An arginine stands on one strand of this target, a NUDIX hydrolase from the Terrabacteria group, just ahead of a serine and a pair of glycines. Facing it is a minibinder of 83 residues. Every structure and outcome here comes from computation, with nothing measured at the bench.

Target sequence: MTSNSWNGSGPPWRPPVRTPEPTGAVAANEVRIPVRSGGQRWLVSWHPPPDPPAGTPHGAEGVCVTSGGDVVLITPDGVAWDLPAGRPEPGEDWEQTLHREMDEEACATVLAARLLGFTRGECLTGPERGKVLVRSVWRADVELRPWEARFEIMARRVVAPDEVEDALSLGSHPFAPFIRRELREAAVSHIGRSAP

Starting binder: MDEFFKKHLEKLVKFLSKKFGLSDEEVEEFRKYFYFNLEDYMNEPPEEGESEDEYRERIKNEMEEDMKSYLKSKLNGRFRFER

Modelled complex:
Amino acid sequence: MTSNSWNGSGPPWRPPVRTPEPTGAVAANEVRIPVRSGGQRWLVSWHPPPDPPAGTPHGAEGVCVTSGGDVVLITPDGVAWDLPAGRPEPGEDWEQTLHREMDEEACATVLAARLLGFTRGECLTGPERGKVLVRSVWRADVELRPWEARFEIMARRVVAPDEVEDALSLGSHPFAPFIRRELREAAVSHIGRSAP
Amino acid sequence: MDEFFKKHLEKLVKFLSKKFGLSDEEVEEFRKYFYFNLEDYMNEPPEEGESEDEYRERIKNEMEEDMKSYLKSKLNGRFRFER
């Protein structure tokens, strides 16, 4: 005797069930956007500074800006470009993670850092289902050292602010709404780069 | 386990493995990842008013999109929450 699919019926039909609303300290104006990443589906939201939202600290991401006002991007594969970011090492706080990751991924020394906020992701599917991860997001004013390829990063680019969205392929980037928010909060999109 | 979704998973493994040029080891890892997660697809609730055929088609499409997203992450580098 084979499974239920042998007789032409699939899984039992059930009426739709609403997912229970989260309870507790979730912000009343939180907008959670579905994001497909790495074979998993996430609900991602932006959280303003200074307090992190609930969830497991998952490191730091940097909008790295040179003294000339240009933005630093990295690529692990020479094709897909992204902002530098990474997970904390044991014992690191948010800013320590930022400094180390920008040094490692971008050959960039962080001279000044401003917390822009946080992204919070709740994983809905796959092996990480139920995880809630929080990444801090920073504007980092940096000084670049000569590029030196590292283990997971193939190349670095320095791009003008008005070219950043195209360089990141935001039309197809799974985190595009969040990256656009991050660039806006970092004041990267200023025309002429003469703003105070 | 519903044989319908298992059969579809195997079709997608074959198709996408060839399309993305996976080695035998990569195919095995890919298959195992999605076999481990197959229950998530079988337990996804139907949407209001959704027929059985519409449900099955939606889940098949979500499975394919998740599988493509996995392969892009493995081959083209990880995005934020994966790094």

The binder's third helix lies along the target's Arg36, Gly38 and Gly39, its second helix meets Gly126 and Pro127, and its C-terminal tail reaches Trp42, Arg135 and their neighbors. Each mutant carries substitutions in the binder and is compared with the parent, the best design so far.

## Threonine at 69

Does S69T compromise predicted binding relative to the parent? Yes, severely. Ser69, on the third helix, rests against the target's Arg36 and hydrogen-bonds to the backbone of Gly38 and Gly39. With threonine, the binder cannot be placed reliably. The hydroxyl is still there, so the added methyl probably crowds a close approach or turns the hydroxyl away.

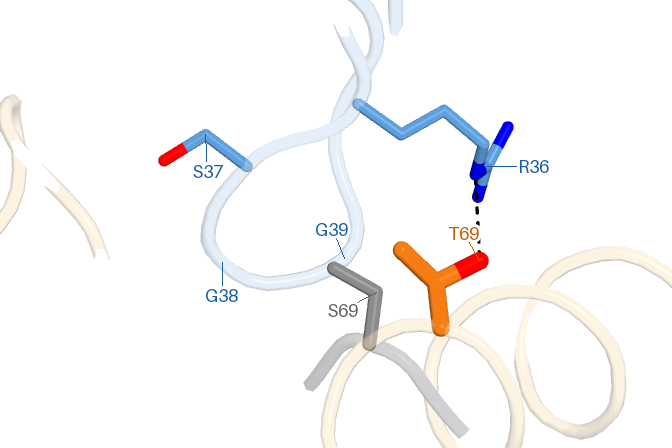
S69T beside the target's Arg36, Ser37, Gly38 and Gly39, with the old side chain gray, the new one orange and target residues blue. Throughout, dashed lines are the polar contacts of just the one model drawn; the text goes by what most predictions agree on, which may be fewer bonds.

## Two lysines and a methionine

Is the predicted effect of E44K, E52K and F79M on affinity positive, negative or null? Negative. Loop residue Glu44 forms a salt bridge with the target's Arg41, which lysine would repel. Phe79, in the tail, lies against the target's His173 and Phe175, and methionine lacks its flat ring. Glu52, on the third helix, has no lasting contact. The mutant's position is uncertain, and the blame cannot be divided.

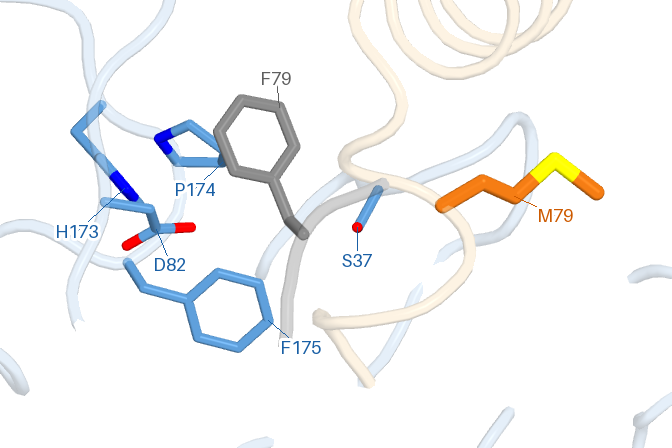
F79M, laid onto the parent's pose, near the target's His173, Pro174 and Phe175.

## Positions 73 and 81

What happens to modelled affinity when S73Q and F81L are introduced? It falls sharply. Ser73, on the third helix, only grazes the target's Gly38, whereas the tail's Phe81 nestles among the target's Trp42, Val44, Gly121, Leu133 and Phe175. No dependable complex emerges. Leucine may underfill that hydrophobic pocket, though it is not tested alone.

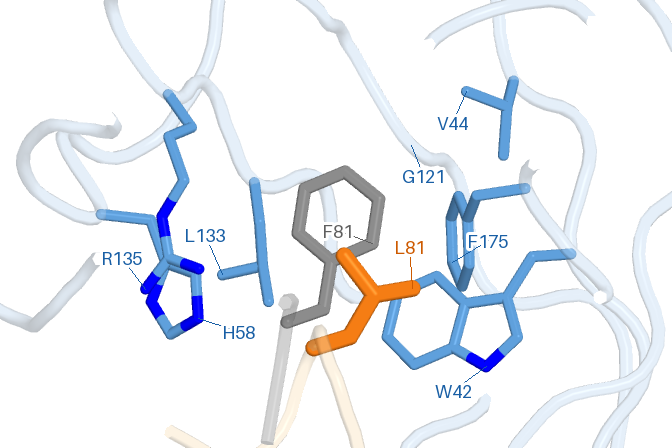
F81L among the target's Trp42, Val44, Gly121, Leu133 and Phe175.

## Positions 47, 70 and 75

Would swapping the parent for the E47K, Y70K, L75W mutant improve predicted binding? No, it is a setback. Loop residue Glu47 makes no regular contact. On the third helix, Tyr70 brushes the target's Gly38 and Gly39, and Leu75 its Asp77. Such light contacts do not explain why the mutant finds no settled position, although added positive charge near the target's arginines could contribute.

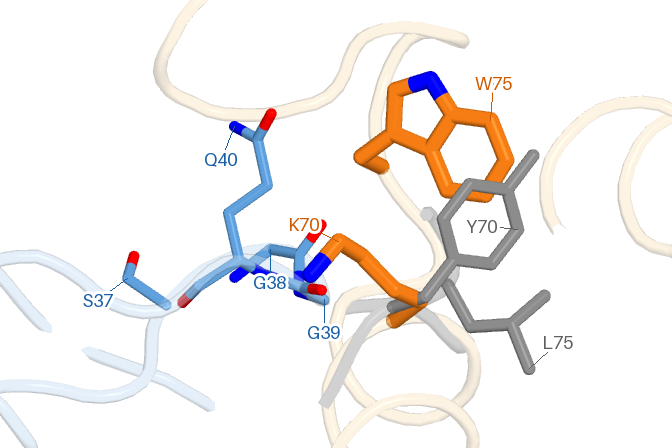
Y70K and L75W, laid onto the parent's pose, with the target's Ser37 to Gln40.

## Three acidic residues

Do D40E, E44Q and E82T compromise computed binding? Yes, badly. Asp40, on the second helix, hydrogen-bonds to the target's Gly126 backbone and pairs with Arg129, an arrangement that a longer glutamate might overshoot. Glutamine at 44 gives up the charge facing the target's Arg41. Threonine may be too short to repeat the hydrogen bonds from the tail's Glu82 to the target's Ser37 and Gly38. Any of these could underlie the loss of a well-defined complex.

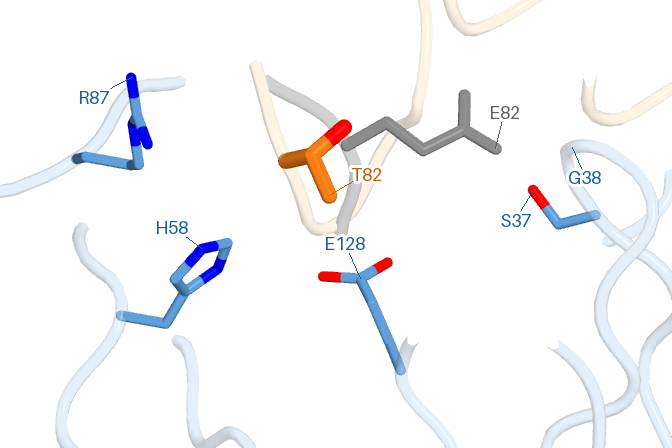
E82T near the target's Ser37, Gly38, His58 and Arg87.

## Proline and histidine

Is the modelled effect of S69P with R78H positive, negative or null? Strongly negative. The tail's Arg78 has no persistent contact, so suspicion falls on position 69. Proline has no hydroxyl for the target's Gly38 and Gly39, and it tends to kink a helix. The mutant has no trustworthy placement to confirm this.

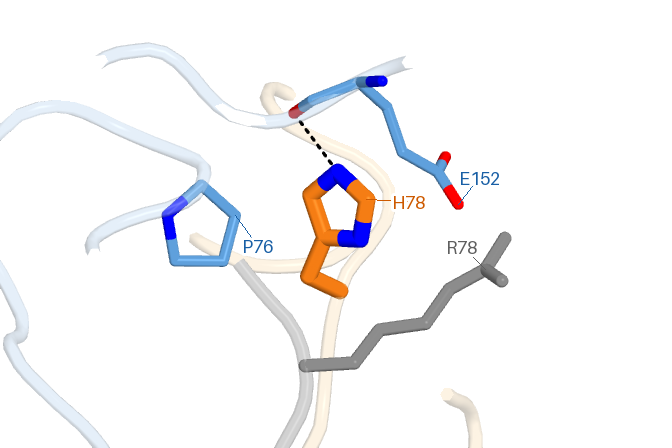
R78H with the target's Pro76 and Glu152.

## Along the third helix

What becomes of predicted affinity with E62R, S69Q and L75R? It drops steeply. Glu62 forms a salt bridge with the target's Arg41, so arginine here would set like charges together. Glutamine is much longer than Ser69, and the arginine at 75 replaces a leucine that only skims the target's Asp77. With no reliable complex, repulsion and crowding are both plausible.

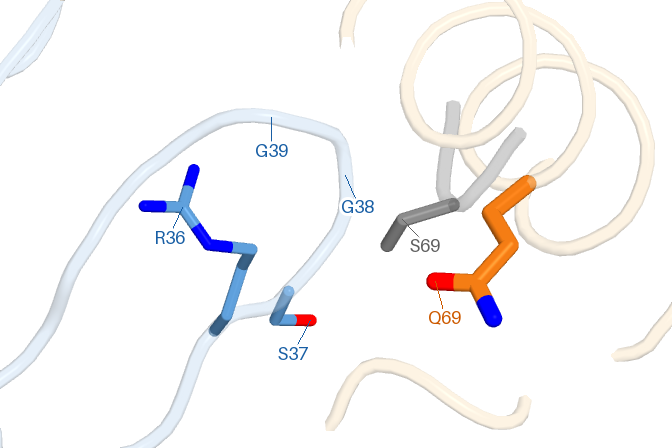
S69Q beside the target's Arg36, Ser37, Gly38 and Gly39.

## The end of the third helix

Would trading the parent for the S73E, N76S mutant improve expected binding? Yes, it is an improvement. Where Ser73 only grazed the target's Gly38, Glu73 lies against Ser37 and Gly38 and hydrogen-bonds to both. Position 76 stays in faint contact with the target's Pro76 and Asp77.

The binder shifts: its Arg78 meets the target's His173, while its Glu82 loses the hydrogen bonds to Ser37 and Gly38 and nears the like-charged Glu128. Glutamate's reach and ability to accept hydrogen bonds offer the likeliest explanation, though neither substitution is isolated. This mutant becomes the parent.

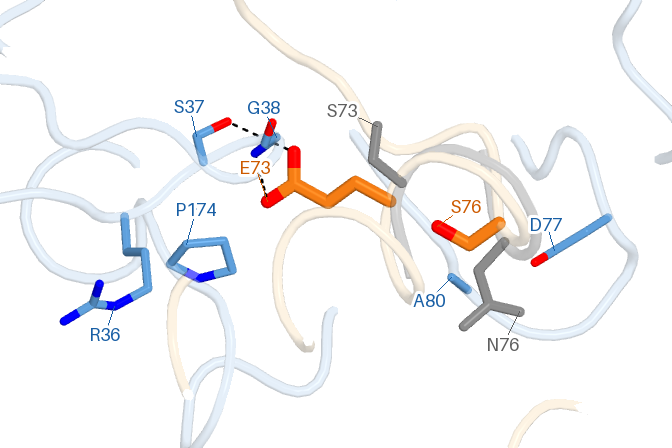
S73E and N76S with the target's Arg36, Ser37, Gly38 and Asp77.

## Leucine and valine

Do S69L and G77V compromise predicted binding relative to the new parent? Yes, heavily. Leucine puts nonpolar bulk where Ser69 bonds to the target's glycine backbone. Gly77, at the start of the tail, lightly touches the target's Pro76, and valine could restrict the chain's turn there. The complex is left unresolved, so both explanations are tentative.

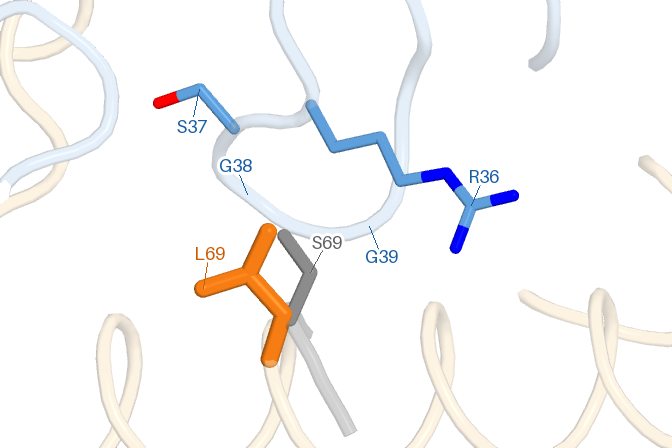
S69L beside the target's Arg36, Ser37, Gly38 and Gly39.

## Asparagine and lysine

Is the computed effect of S69N with R80K positive, negative or null? Negative, by a wide margin. Asparagine can hydrogen-bond but needs more room than Ser69. The tail's Arg80 forms salt bridges with the target's Glu61 and Asp82 and leans on Phe175. Lysine keeps the charge without the broad guanidinium group that can span such partners. Either change could be why no credible binding mode appears.

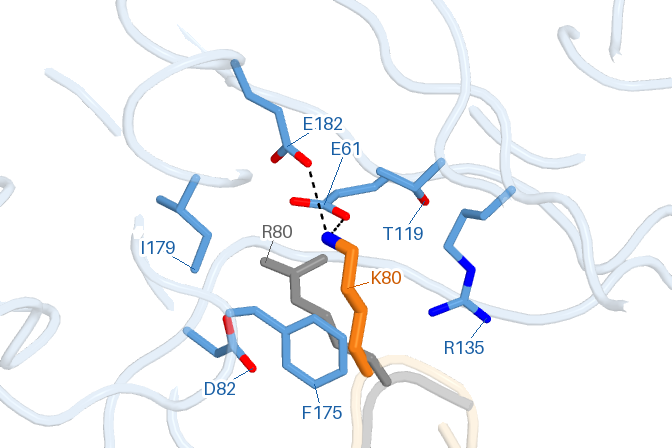
R80K among the target's Glu61, Asp82, Arg135 and Phe175.

## Two hydroxyl groups

What happens to predicted affinity when Y33F and S69A are introduced? It falls. The binder still docks, but Ala69 only brushes the target's Gly39, without serine's hydrogen bonds or its contact with Arg36. The binder's Glu62 loses its salt bridge, by now with Arg36, and Glu73 eases off Gly38.

On the second helix, Phe33 keeps tyrosine's contact with the target's Pro127 and adds Gln40, while Phe36 gains Gly126 and Pro127. Alanine appears small enough to fit, but the lost hydrogen bonds probably outweigh these gains.

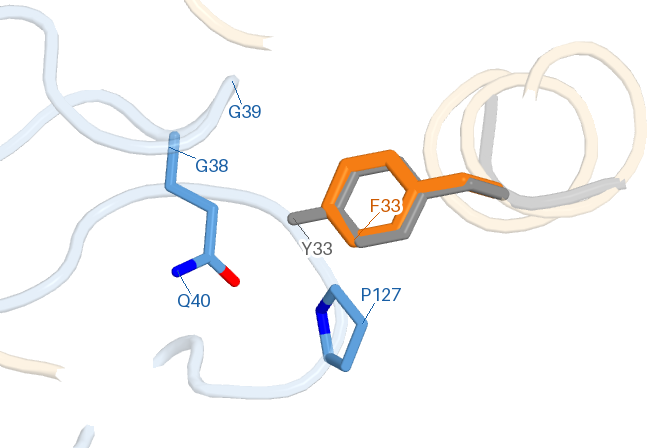
Y33F near the target's Gly39, Gln40 and Pro127, with the parent laid onto the new pose.

## Threonine at 51

Would replacing the parent with the S51T mutant improve modelled binding? No, it is a lateral change. Neither residue at this loop position keeps a contact with the target, which fits the lack of effect. The binder's Arg78 slips off the target's His173 at no evident cost, and the parent stays.

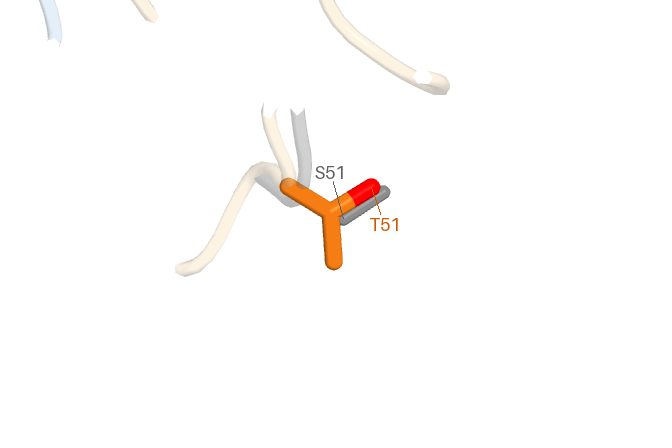
S51T, with the parent laid onto the new pose and no target residue near enough to draw.

## Positions 33 and 78

Do Y33F and R78L compromise predicted binding? No, they improve it. The binder shifts, and Phe33 touches the target's Gly39 and Gln40 as well as Pro127. In the tail, Leu78 trades arginine's contact with the target's His173 for Pro76, Ala80 and Asp82, where proline and alanine offer a nonpolar surface suited to leucine.

Y33F also appeared in the weaker S69A mutant but is never tested alone, so the credit belongs to the pair. Both substitutions are carried forward.

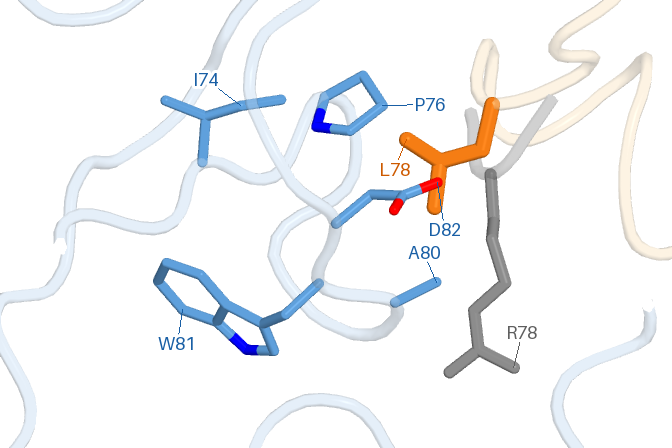
R78L near the target's Pro76, Ala80 and Asp82, with the parent laid onto the new pose.

## Methionine at 37

Is the predicted effect of N37M positive, negative or null? Positive. The binder's Asn37, on the second helix, by now only skims the target's Gly39, Gly126 and Pro127. Methionine settles against Thr125 and Gly126, suggesting that a longer, flexible, nonpolar side chain fits this loop more closely. This substitution stands alone, so the gain is its own, and it joins the parent.

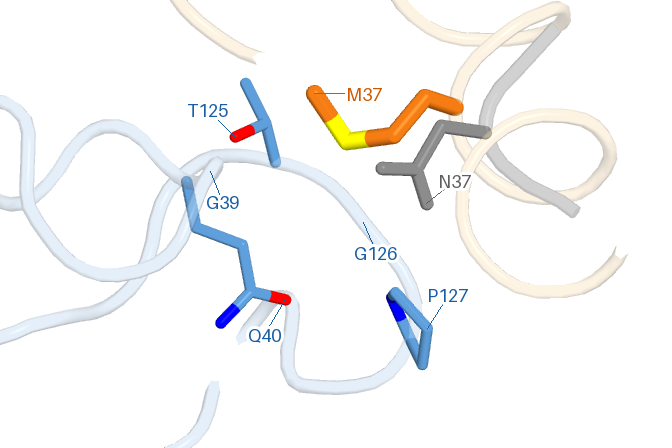
N37M beside the target's Thr125, Gly126 and Pro127.

## Positions 56, 65 and 79

What happens to computed affinity with R56K, E65K and F79N? It rises. On the third helix, position 56 still has no regular contact, and Lys65 rests against the target's Arg36 as glutamate did, despite the reversed charge. Phe79 has moved over to the target's Ser37 and Gly38, which Asn79 touches only lightly.

The binder's Arg80 gains a backbone hydrogen bond to the target's His58, while Ser76 and Phe81 lose contact with the target's Asp77 and Val44, respectively. The contacts give no clear reason for the gain. All three substitutions are kept.

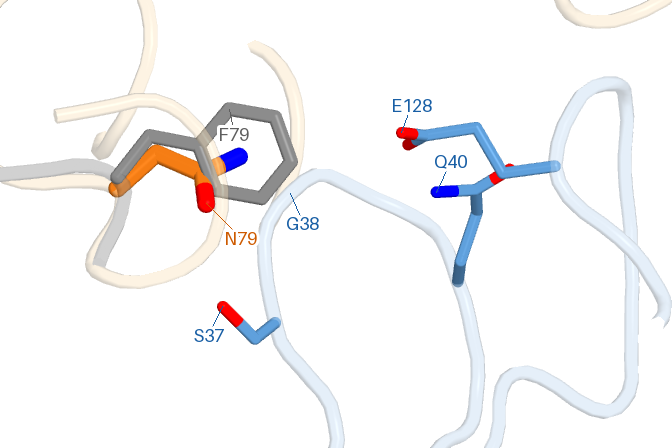
F79N near the target's Ser37, Gly38, Gln40 and Glu128.

## Isoleucine at 80

Would swapping the parent for the R80I mutant improve predicted binding? No, it is a step back. Isoleucine keeps the backbone hydrogen bond to the target's Arg135 and the contact with Phe175. It loses the salt bridges to Glu61 and Asp82, the bond to His58 and the contact with Ile179. The binder's Phe81 regains the target's Val44 but leaves Ser37. This acidic spot seems to call for arginine's charge and reach, and the parent stands.

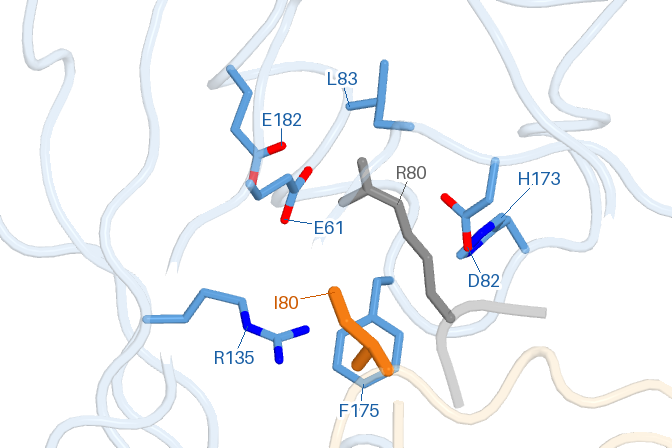
R80I among the target's Glu61, Asp82, Arg135 and Phe175.

## The resulting design

The best design carries Y33F, N37M, R56K, E65K, S73E, N76S, R78L and F79N. It is predicted to bind far better than the starting design, with a confidently modelled interface.

Final binder: MDEFFKKHLEKLVKFLSKKFGLSDEEVEEFRKFFYFMLEDYMNEPPEEGESEDEYKERIKNEMEKDMKSYLKEKLSGLNRFER

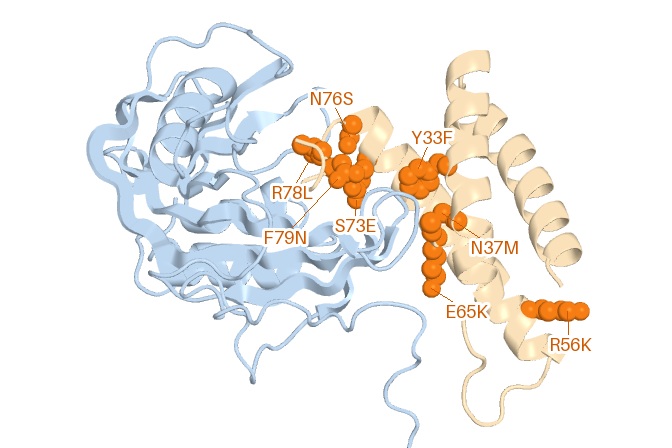
The whole final complex, with the target pale blue, the binder pale orange and side chains that differ from the start as orange spheres.

## What the target wants

Along the third helix, the predictions favor serine at 69, small enough to approach the target's Gly38 and Gly39 and able to hydrogen-bond to them. Every mutant replacing it fares worse, though only threonine is tested alone. Glu73 adds hydrogen bonds to the target's Ser37 and Gly38, while Glu62 and Asp66 pair with its Arg36.

On the second helix, they favor nonpolar side chains against the target's Thr125 to Pro127: methionine at 37, supported by Phe33 and Phe36. Asp40 supplies the charge for the target's Arg129.

In the tail, they favor arginine at 80 for the target's Glu61 and Asp82 and, less certainly, leucine at 78 and an aromatic ring at 81 for the pocket beside the target's Trp42. Arg83 pairs with the target's Asp82 and Glu105, and the tail's backbone bonds to His58, Arg87 and Arg135.

The predictions argue against bulk or a missing hydroxyl at 69 and against losing the charge at 80. On weaker evidence from combined substitutions, they also discourage shrinking Phe81 or disturbing the acidic residues that face the target's arginines.